The target is a STAS domain-containing protein from Rhodospirillales, and the sequence shown may be just one domain of it. The site is a mostly helical surface with adjoining loops, where hydrophobic patches lie beside several arginines.

Target sequence: MDYAFTTIEGCDGILLSGRCTYEDGTRFHDMLRDWDFAASPKVPIDLRFVTFIDSAAIGMMFILANRCREAGGHIIASGAAPHILRALRRAALDRYMEFR

The starting binder, an antibody Fv: VH: QVQLLESGGKLVKPGGSLRLSCAASGFTFSDYAMIWIRQAPGKGLEWISYIWLFPGVPIYADSLMGRFTISRDNAKNSLYLQMNSLRTEDTAVYYCARDYFIFEPGIGVFFLIDHWGQGTLVTVSS VL: DIVMTQSPLSLPVTPGEPASISCRSSQSFDPSKGNNDLEWYLQKPGQSPQLLIYLISNRFSGVPDRFSGSGSGTDFTLKISRVEAEDAGVYYCMQGLEYPFTFGGGTKVEIK

A model of the two together, with the target as the first chain:
Amino acid sequence: MDYAFTTIEGCDGILLSGRCTYEDGTRFHDMLRDWDFAASPKVPIDLRFVTFIDSAAIGMMFILANRCREAGGHIIASGAAPHILRALRRAALDRYMEFR
Amino acid sequence: QVQLLESGGKLVKPGGSLRLSCAASGFTFSDYAMIWIRQAPGKGLEWISYIWLFPGVPIYADSLMGRFTISRDNAKNSLYLQMNSLRTEDTAVYYCARDYFIFEPGIGVFFLIDHWGQGTLVTVSS
Amino acid sequence: DIVMTQSPLSLPVTPGEPASISCRSSQSFDPSKGNNDLEWYLQKPGQSPQLLIYLISNRFSGVPDRFSGSGSGTDFTLKISRVEAEDAGVYYCMQGLEYPFTFGGGTKVEIK
């Protein structure tokens, strides 16, 4: 998994790419540490380049969503491939973030 | 061999509380999301709550009005359902189930409810 | 919540005859958005439910090939090509699209 902080539709956001798996724990922790949750009430996440997600990476997405909600914000995730979006919705992650 | 065994179902009065347990064995419990599903006598199936594997994020049907709390203890291979302010309409057999994550080339990632326990009966009556 | 409506409610069947069970969703399944998580379960008398079909048409491991699932949009069907005595029970469809995930009301298959 690679991540980049970038501008998405005029807001500071996060681009995720590649395979998101249990092996990405350190990179995910670094991303959470470096992201300023208090400065951004909306957090757009671009999933267009995510090619695979496992159950551990779905758990990391729950952690991200909870951190954002604790800061009074919310996540808008977009562009997931159909089978990725199916898995994220089947995990009920749409209770914690918006999928477009 | 995968085994899920619910326990704690009994007769309780309306307004009472009850804690159900589900003991898991034969698999790595911490790798699976877990589910509570209930069935009132002579009725259909109702999904009650869902708890993610890690972090243990609970998800509830909005209709439960915050009366039920799902939890898990991965060190003890156990799933729990705390039920408060019980009503007669909560009378049901309560099943625990596991949600099995699969990747298959050509299909992608998806989940199956591949194993259910035998259920435990909760009766709410005066 | 997505409402799943099954028909018929009761289905008496002569052994060896085909059976067909319908499930209708209050929301359309759009495969381009990954909306294809339609499942079928059988609850035999006195038993907990067991998975038969996942993702509309895929048989779960150990399920006989006389069971088949099909459908799209809002309309889905479970077919049993030749009903056997062991197929008696209540059949449920379930949507895995949007939480809370919901079951149909059930179809009771009885052997005449």

All structures and binding outcomes here were predicted by computation, and none was measured. Binder residues are labelled heavy or light and numbered sequentially along each chain, not by an antibody scheme. Each variant was built on and compared with the reference, the best design up to that point, beginning with the starting binder.

## Variant 1: light 99 and 101

Light Tyr99→Phe + light Phe101→Arg changed two CDR-L3 rings, the first lying against target Ala92 and Arg95, the second against target Arg90. Computationally, this binder bound far less favorably than the reference. No reliable complex emerged. A positive charge beside target Arg90 was a plausible cause, but the pair could not separate that from the loss of the tyrosine hydroxyl.

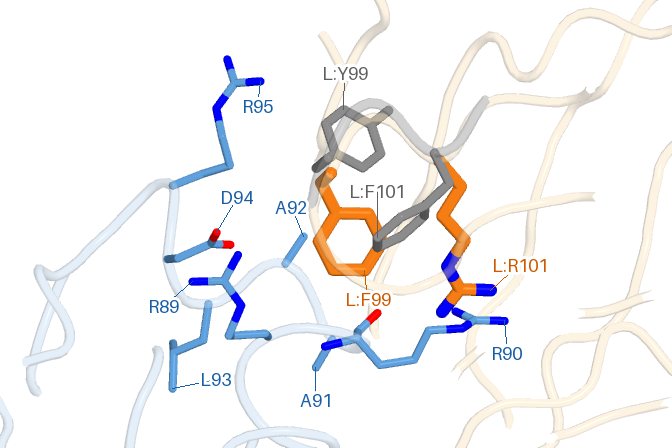
Light Tyr99→Phe + light Phe101→Arg, laid onto the earlier pose near target Arg90, Ala92 and Arg95, with old side chains gray, new ones orange and target residues blue. Each close-up shows one of several predicted models, with close polar atoms joined by dashes; the discussion ignores those that don't recur across predictions.

## Variant 2: heavy 101 and 107

Heavy Phe101→His + heavy Ile107→Arg altered CDR-H3, where the phenylalanine rested on target Asp54 and the isoleucine made a backbone hydrogen bond to target Arg86. With both in place, the target was predicted to be engaged far worse than by the reference. The binder found no dependable pose. Repulsion from target Arg86 or a more polar ring could have been responsible.

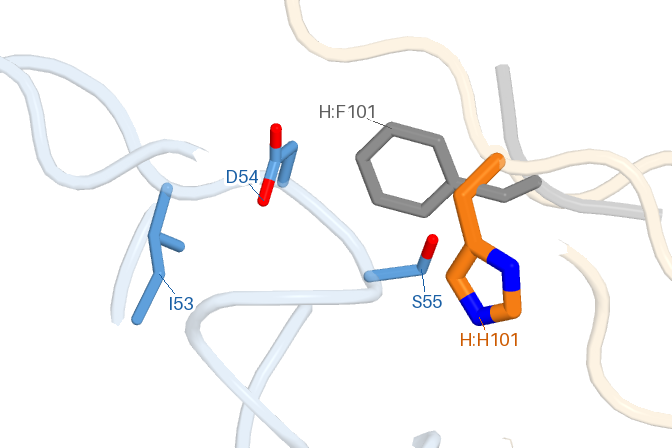
Heavy Phe101→His beside target Ile53, Asp54 and Ser55.

## Variant 3: light 101

Light Phe101→Arg was now made alone, replacing the ring against target Arg90. The predicted effect on affinity was severely detrimental. Again the complex could not be modelled with confidence, so this swap was sufficient to explain variant 1. Target Arg90 formed salt bridges with heavy Asp99 and light Asp37, and a second arginine probably repelled it or competed for those partners.

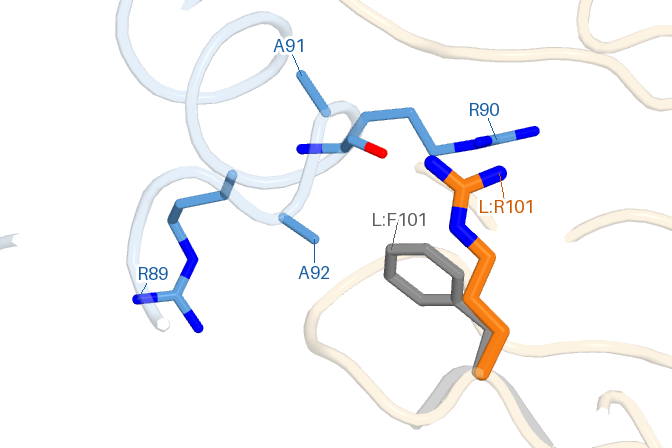
Light Phe101→Arg, laid onto the earlier pose near target Arg89, Arg90, Ala91 and Ala92.

## Variant 4: heavy 54 and light 101

Heavy Phe54→Gln + light Phe101→Leu replaced a CDR-H2 ring that grazed target Gly59 and the ring against target Arg90. Once these were made, the binder was expected to grip more tightly than the reference, and it became the new reference.

Both new side chains touched the target only lightly. However, light Tyr99 gained hydrogen bonds to target Arg90, including its backbone, and light Lys33 gained a backbone hydrogen bond to target Arg89. The salt bridge from heavy Asp62 to target Arg95 was lost. The smaller, still neutral leucine may have let CDR-L3 settle, though neither swap could be credited alone.

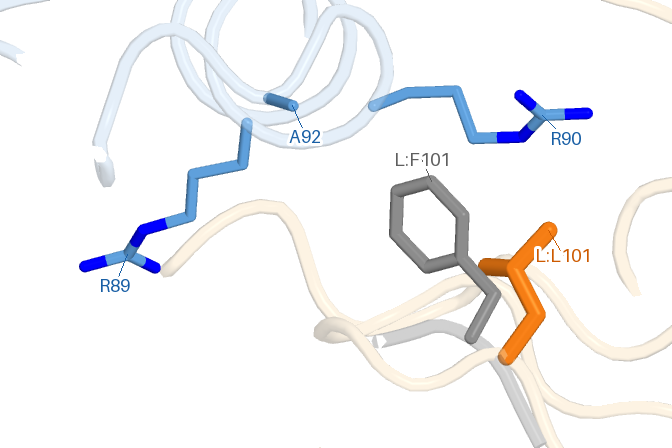
Light Phe101→Leu beside target Arg89, Arg90 and Ala92.

## Variant 5: heavy 58

Heavy Pro58→Phe changed a CDR-H2 residue with a backbone hydrogen bond to target Tyr96. This form of the binder was predicted to grip less tightly. The bond disappeared, and nearby heavy Pro55 lost its packing on target Gly59, Phe62 and Ile63. Proline restricts the backbone, so it probably held the loop in a shape that served both positions.

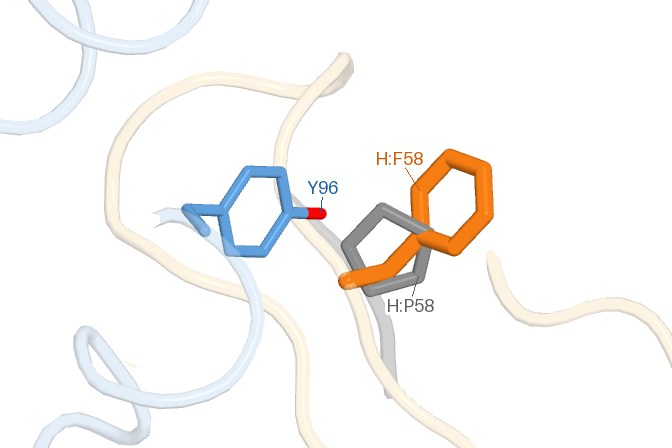
Heavy Pro58→Phe beside target Tyr96.

## Variant 6: heavy 50 and 101

Heavy Tyr50→Leu + heavy Phe101→Leu removed rings lying against target Ala91 and against target Asp54 and Ser55, respectively. Computationally, this binder bound comparably to the reference, which was retained.

Heavy Leu50 made no lasting contact, heavy Leu101 kept only target Asp54, and light Lys33 lost its hydrogen bond. New packing may have compensated: heavy Ile59 reached target Tyr96, heavy Phe111 reached target Ala91, and light Leu101 settled against target Arg90.

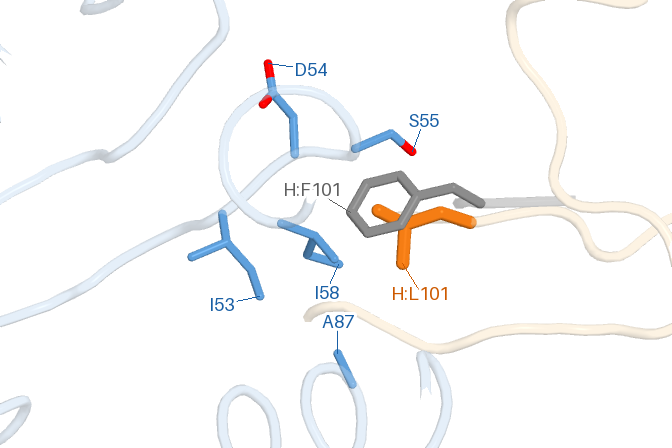
Heavy Phe101→Leu among target Ile53, Asp54, Ser55, Ile58 and Ala87.

## Variant 7: heavy 59 and light 101

Heavy Ile59→Lys + light Leu101→Gly changed a residue packed against target Ala92 and Arg95 and another that brushed target Arg90. With these in place, modelled engagement was far worse than with the reference. No trustworthy pose remained. Lysine may have been repelled by target Arg95, while glycine could have left a cavity or loosened CDR-L3.

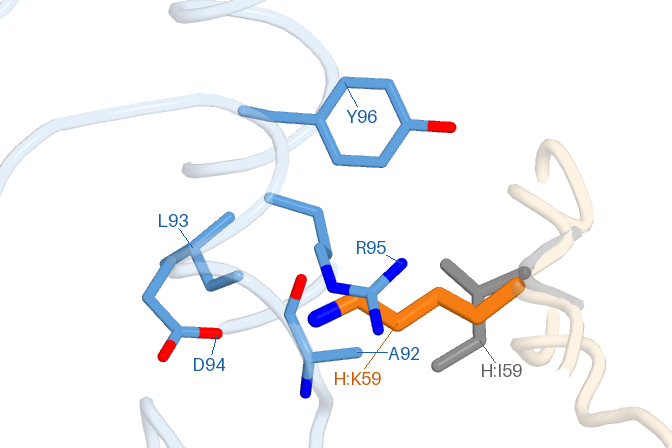
Heavy Ile59→Lys, laid onto the earlier pose near target Ala92, Arg95 and Tyr96.

## Variant 8: heavy 108 and light 100

Heavy Gly108→Leu + light Pro100→Lys altered loop residues in glancing contact, the glycine with target His83 and Arg86, the proline with target Arg95. The expected effect on affinity was detrimental.

Neither newcomer held a steady contact. Light Gly34 and light Tyr99 gained hydrogen bonds to target Arg86 and Arg95, respectively, but CDR-H3 lost the heavy Ile107 bond to target Arg86 and packing on target His83 and Ile58. Glycine and proline often set loop shape, so the cost was probably conformational.

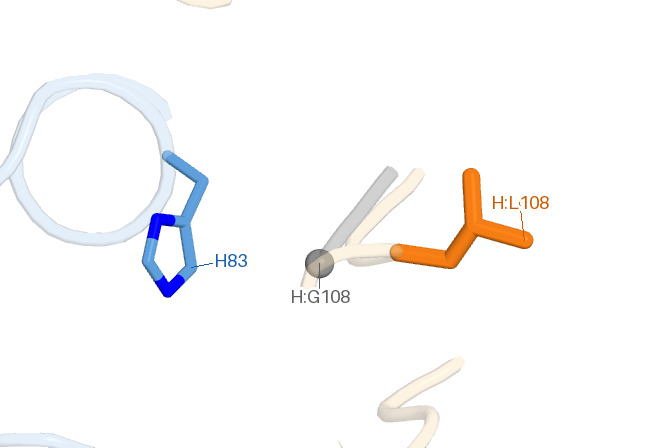
Heavy Gly108→Leu near target His83.

## Variant 9: heavy 59 and 103

Heavy Ile59→Trp + heavy Phe103→Tyr replaced the residue against target Ala92 and Arg95 and the ring on target Phe52. After these swaps, the binder was predicted to grip more tightly than the reference, and it took over that role.

The tryptophan lay against target Arg95 but gave up target Ala92, and the tyrosine stayed on target Phe52. Light Leu101 now packed against target Arg90, while light Tyr99 kept its bond only to that residue's backbone and light Lys33 lost its bond to target Arg89. A broad indole ring suits arginine's flat, charged end, which might explain the gain, although neither swap was isolated.

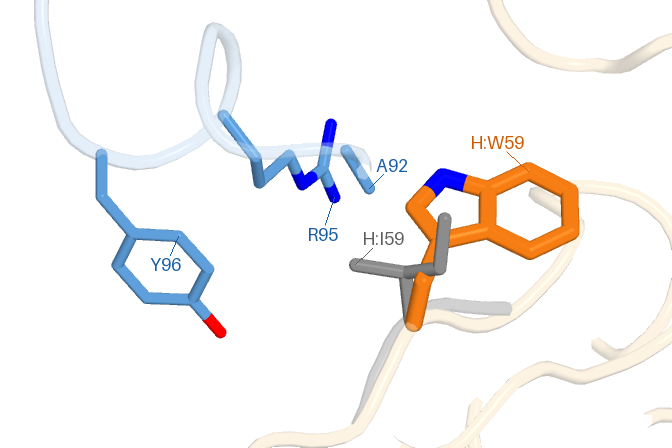
Heavy Ile59→Trp beside target Ala92, Arg95 and Tyr96.

## Variant 10: light 99

Light Tyr99→Leu replaced a side chain that packed against target Arg90 and Ala92 and hydrogen-bonded to the backbone of the former. The leucine form was computed to grip far less tightly. It kept only target Ala92, and a new contact between heavy Phe101 and target Ser55 did not compensate. The position seemed to need tyrosine's reach and hydroxyl, both of which leucine lacks.

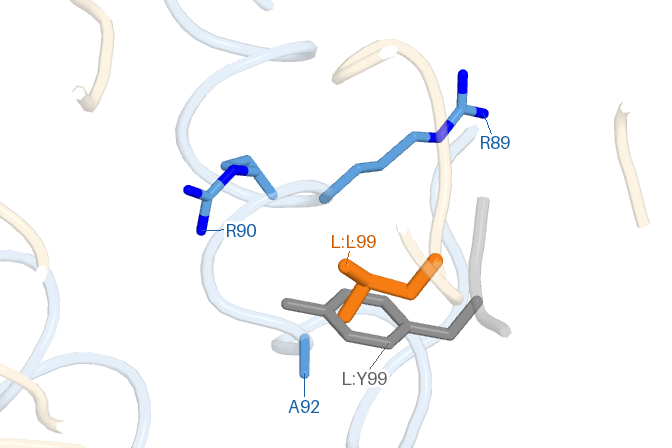
Light Tyr99→Leu beside target Arg89, Arg90 and Ala92.

## Variant 11: heavy 55 and 107

Heavy Pro55→Trp + heavy Ile107→Asn changed the proline nestled against target Gly59, Phe62 and Ile63 and the residue bonded through the backbone to target Arg86. Computationally, this binder bound much less favorably than the reference. Asparagine preserved the backbone bond, whereas tryptophan lost target Phe62. That cast suspicion on the bulky ring without clearing the asparagine.

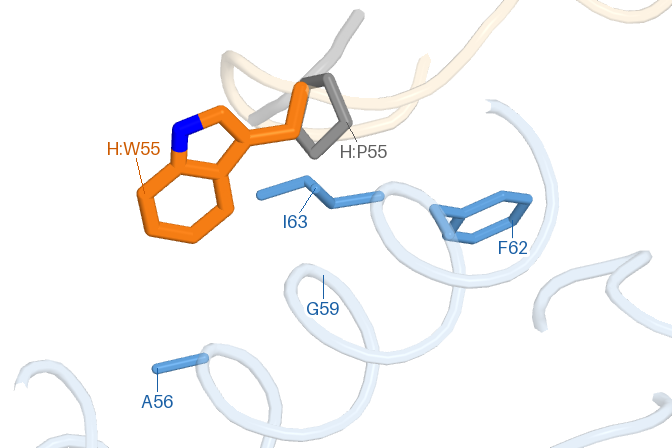
Heavy Pro55→Trp beside target Ala56, Gly59, Phe62 and Ile63.

## Variant 12: light 55

Light Leu55→Val shortened a CDR-L2 side chain resting on target Arg86. With valine in place, the target was predicted to be engaged worse than by the reference. The contact faded, probably because valine, one carbon shorter, could not reach the arginine.

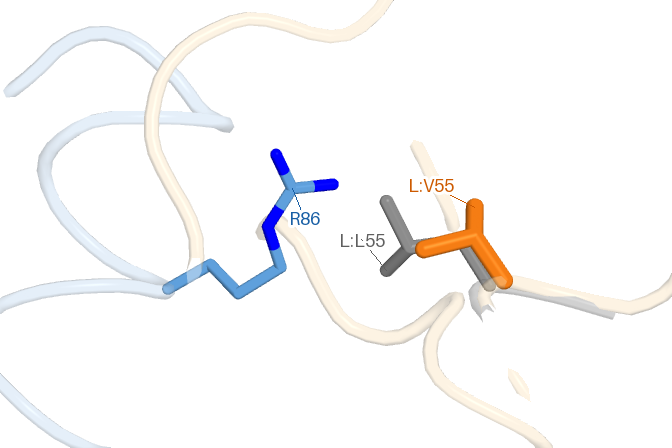
Light Leu55→Val near target Arg86.

## Variant 13: heavy 55 and 107

Heavy Pro55→His + heavy Ile107→Ser put polar residues at the contact with target Gly59, Phe62 and Ile63 and at the backbone bond to target Arg86. The modelled effect on affinity was strongly detrimental. No convincing complex formed. Histidine may have fitted the nonpolar patch poorly, but serine could also have contributed.

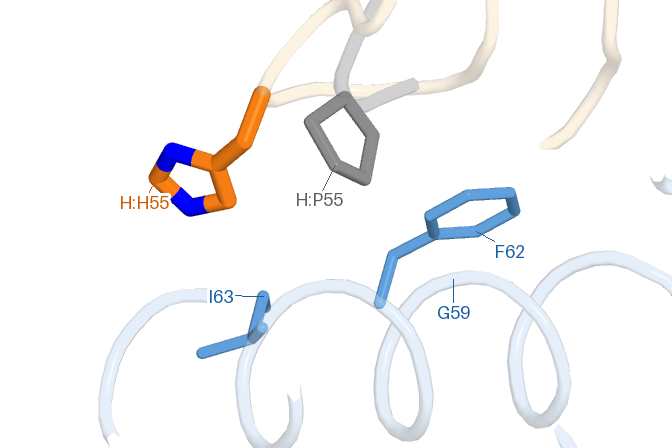
Heavy Pro55→His beside target Gly59, Phe62 and Ile63.

## Variant 14: heavy 55

Heavy Pro55→Tyr changed only the residue against target Gly59, Phe62 and Ile63. Once it was made, the binder was expected to grip far more loosely than the reference.

Like tryptophan, tyrosine lost target Phe62. Gains elsewhere, including a salt bridge from light Glu39 to target Arg90, did not offset the change. This isolated swap suggested that proline's compact, rigid ring mattered, since a helix surface at a glycine lets a small partner approach closely.

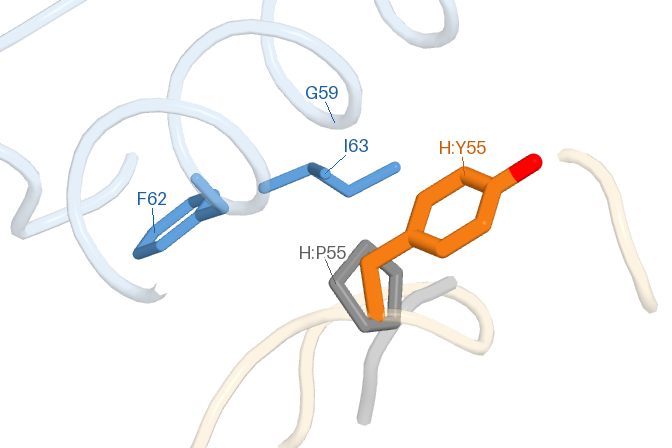
Heavy Pro55→Tyr beside target Gly59, Phe62 and Ile63.

## Variant 15: heavy 111 and 113

Heavy Phe111→Trp + heavy Ile113→Phe enlarged two CDR-H3 residues, one packed against target Ile58, Ala87 and Arg90, the other just reaching target Arg90. This form was predicted to grip far less tightly. Its placement on the target was unreliable, perhaps because the added bulk crowded target Arg90 and its acidic partners.

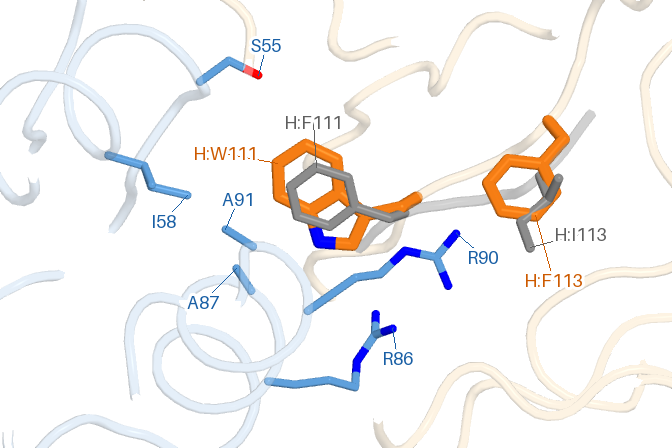
Heavy Phe111→Trp + heavy Ile113→Phe near target Ile58, Ala87, Arg90 and Ala91.

## Variant 16: heavy 55 and 113

Heavy Pro55→Arg + heavy Ile113→Thr replaced the proline on target Gly59, Phe62 and Ile63 and the isoleucine at the edge of target Arg90. Computationally, this binder bound far less favorably than the reference. No credible pose was found. A long, charged residue on the nonpolar patch was the likelier cause, given the other swaps at heavy 55, though threonine's share was unknown.

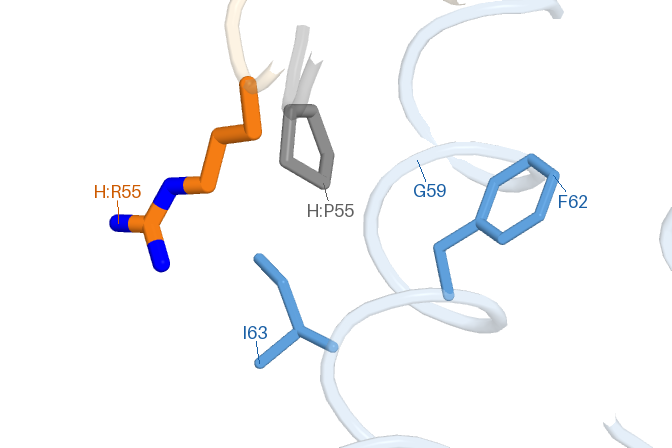
Heavy Pro55→Arg, laid onto the earlier pose near target Gly59, Phe62 and Ile63.

## Variant 17: heavy 109

Heavy Val109→Asn changed a CDR-H3 residue that packed against target Phe52 and His83 and made backbone hydrogen bonds to target His83 and Arg86. With asparagine in place, the target was predicted to be engaged better than by the reference, and the swap was kept.

Of the old contacts, only the bond to target Arg86 survived, but asparagine added a hydrogen bond to the backbone of target Ile53. Heavy Phe101 spread onto target Ile53, Ser55 and Ala87, while heavy Phe111 lost target Ile58. The amide probably satisfied an available backbone group in the target's loop and helped reseat CDR-H3.

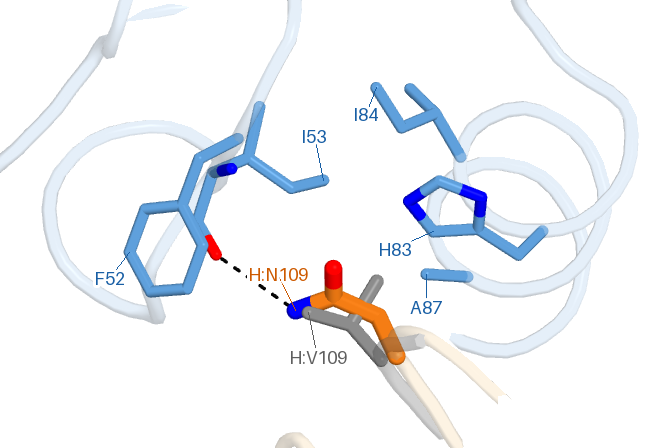
Heavy Val109→Asn among target Phe52, Ile53, His83, Ile84 and Ala87.

## The resulting design and what the target wants

Variant 17 was the best design overall, carrying heavy Phe54→Gln + heavy Ile59→Trp + heavy Phe103→Tyr + heavy Val109→Asn + light Phe101→Leu. It was predicted to bind far better than the starting binder, with a confidently modelled interface.

Final sequence: VH: QVQLLESGGKLVKPGGSLRLSCAASGFTFSDYAMIWIRQAPGKGLEWISYIWLQPGVPWYADSLMGRFTISRDNAKNSLYLQMNSLRTEDTAVYYCARDYFIYEPGIGNFFLIDHWGQGTLVTVSS VL: DIVMTQSPLSLPVTPGEPASISCRSSQSFDPSKGNNDLEWYLQKPGQSPQLLIYLISNRFSGVPDRFSGSGSGTDFTLKISRVEAEDAGVYYCMQGLEYPLTFGGGTKVEIK

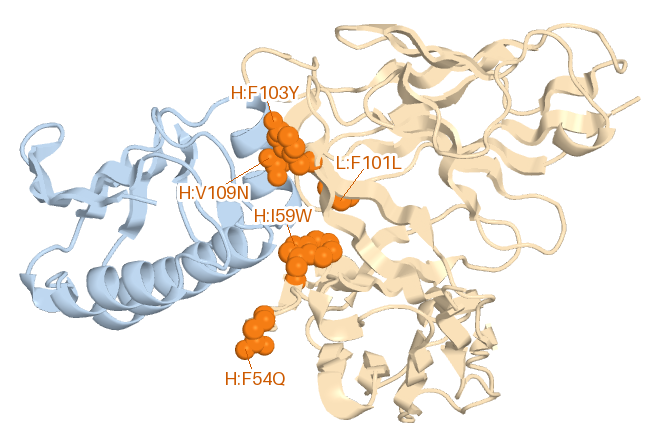
The whole final complex, with the target pale blue, the binder pale orange and side chains that differ from the start as orange spheres.

The predictions favored neutral packing and acidic partners around the target's arginines. Target Arg90 was held by heavy Asp99 and light Asp37, neither of which was varied, and flanked by heavy Phe111, light Leu101 and light Tyr99, which also bonded to its backbone. Target Arg86 suited the reach of leucine at light 55. Target Arg95 accepted tryptophan at heavy 59, though that swap was tested only in a pair.

On the hydrophobic helix face around target Phe62, where the unvaried heavy Trp52 also packed, the predictions favored compact proline at heavy 55, apparently supported by proline at heavy 58. At the target's loop from Phe52 to Asp54, they favored asparagine at heavy 109 as a backbone partner, alongside rings at heavy 101 and 103. The rings at heavy 50 and 101 could nevertheless be exchanged together for leucines with little predicted change.

The clearest things to avoid were positive charge beside target Arg90, bulk in place of heavy Pro55 or Pro58, and shorter side chains at light 55 or 99. Paired swaps also argued, less directly, against positive charge near target Arg86 or Arg95, crowding at heavy 111 and 113, and disturbing heavy Gly108 and light Pro100.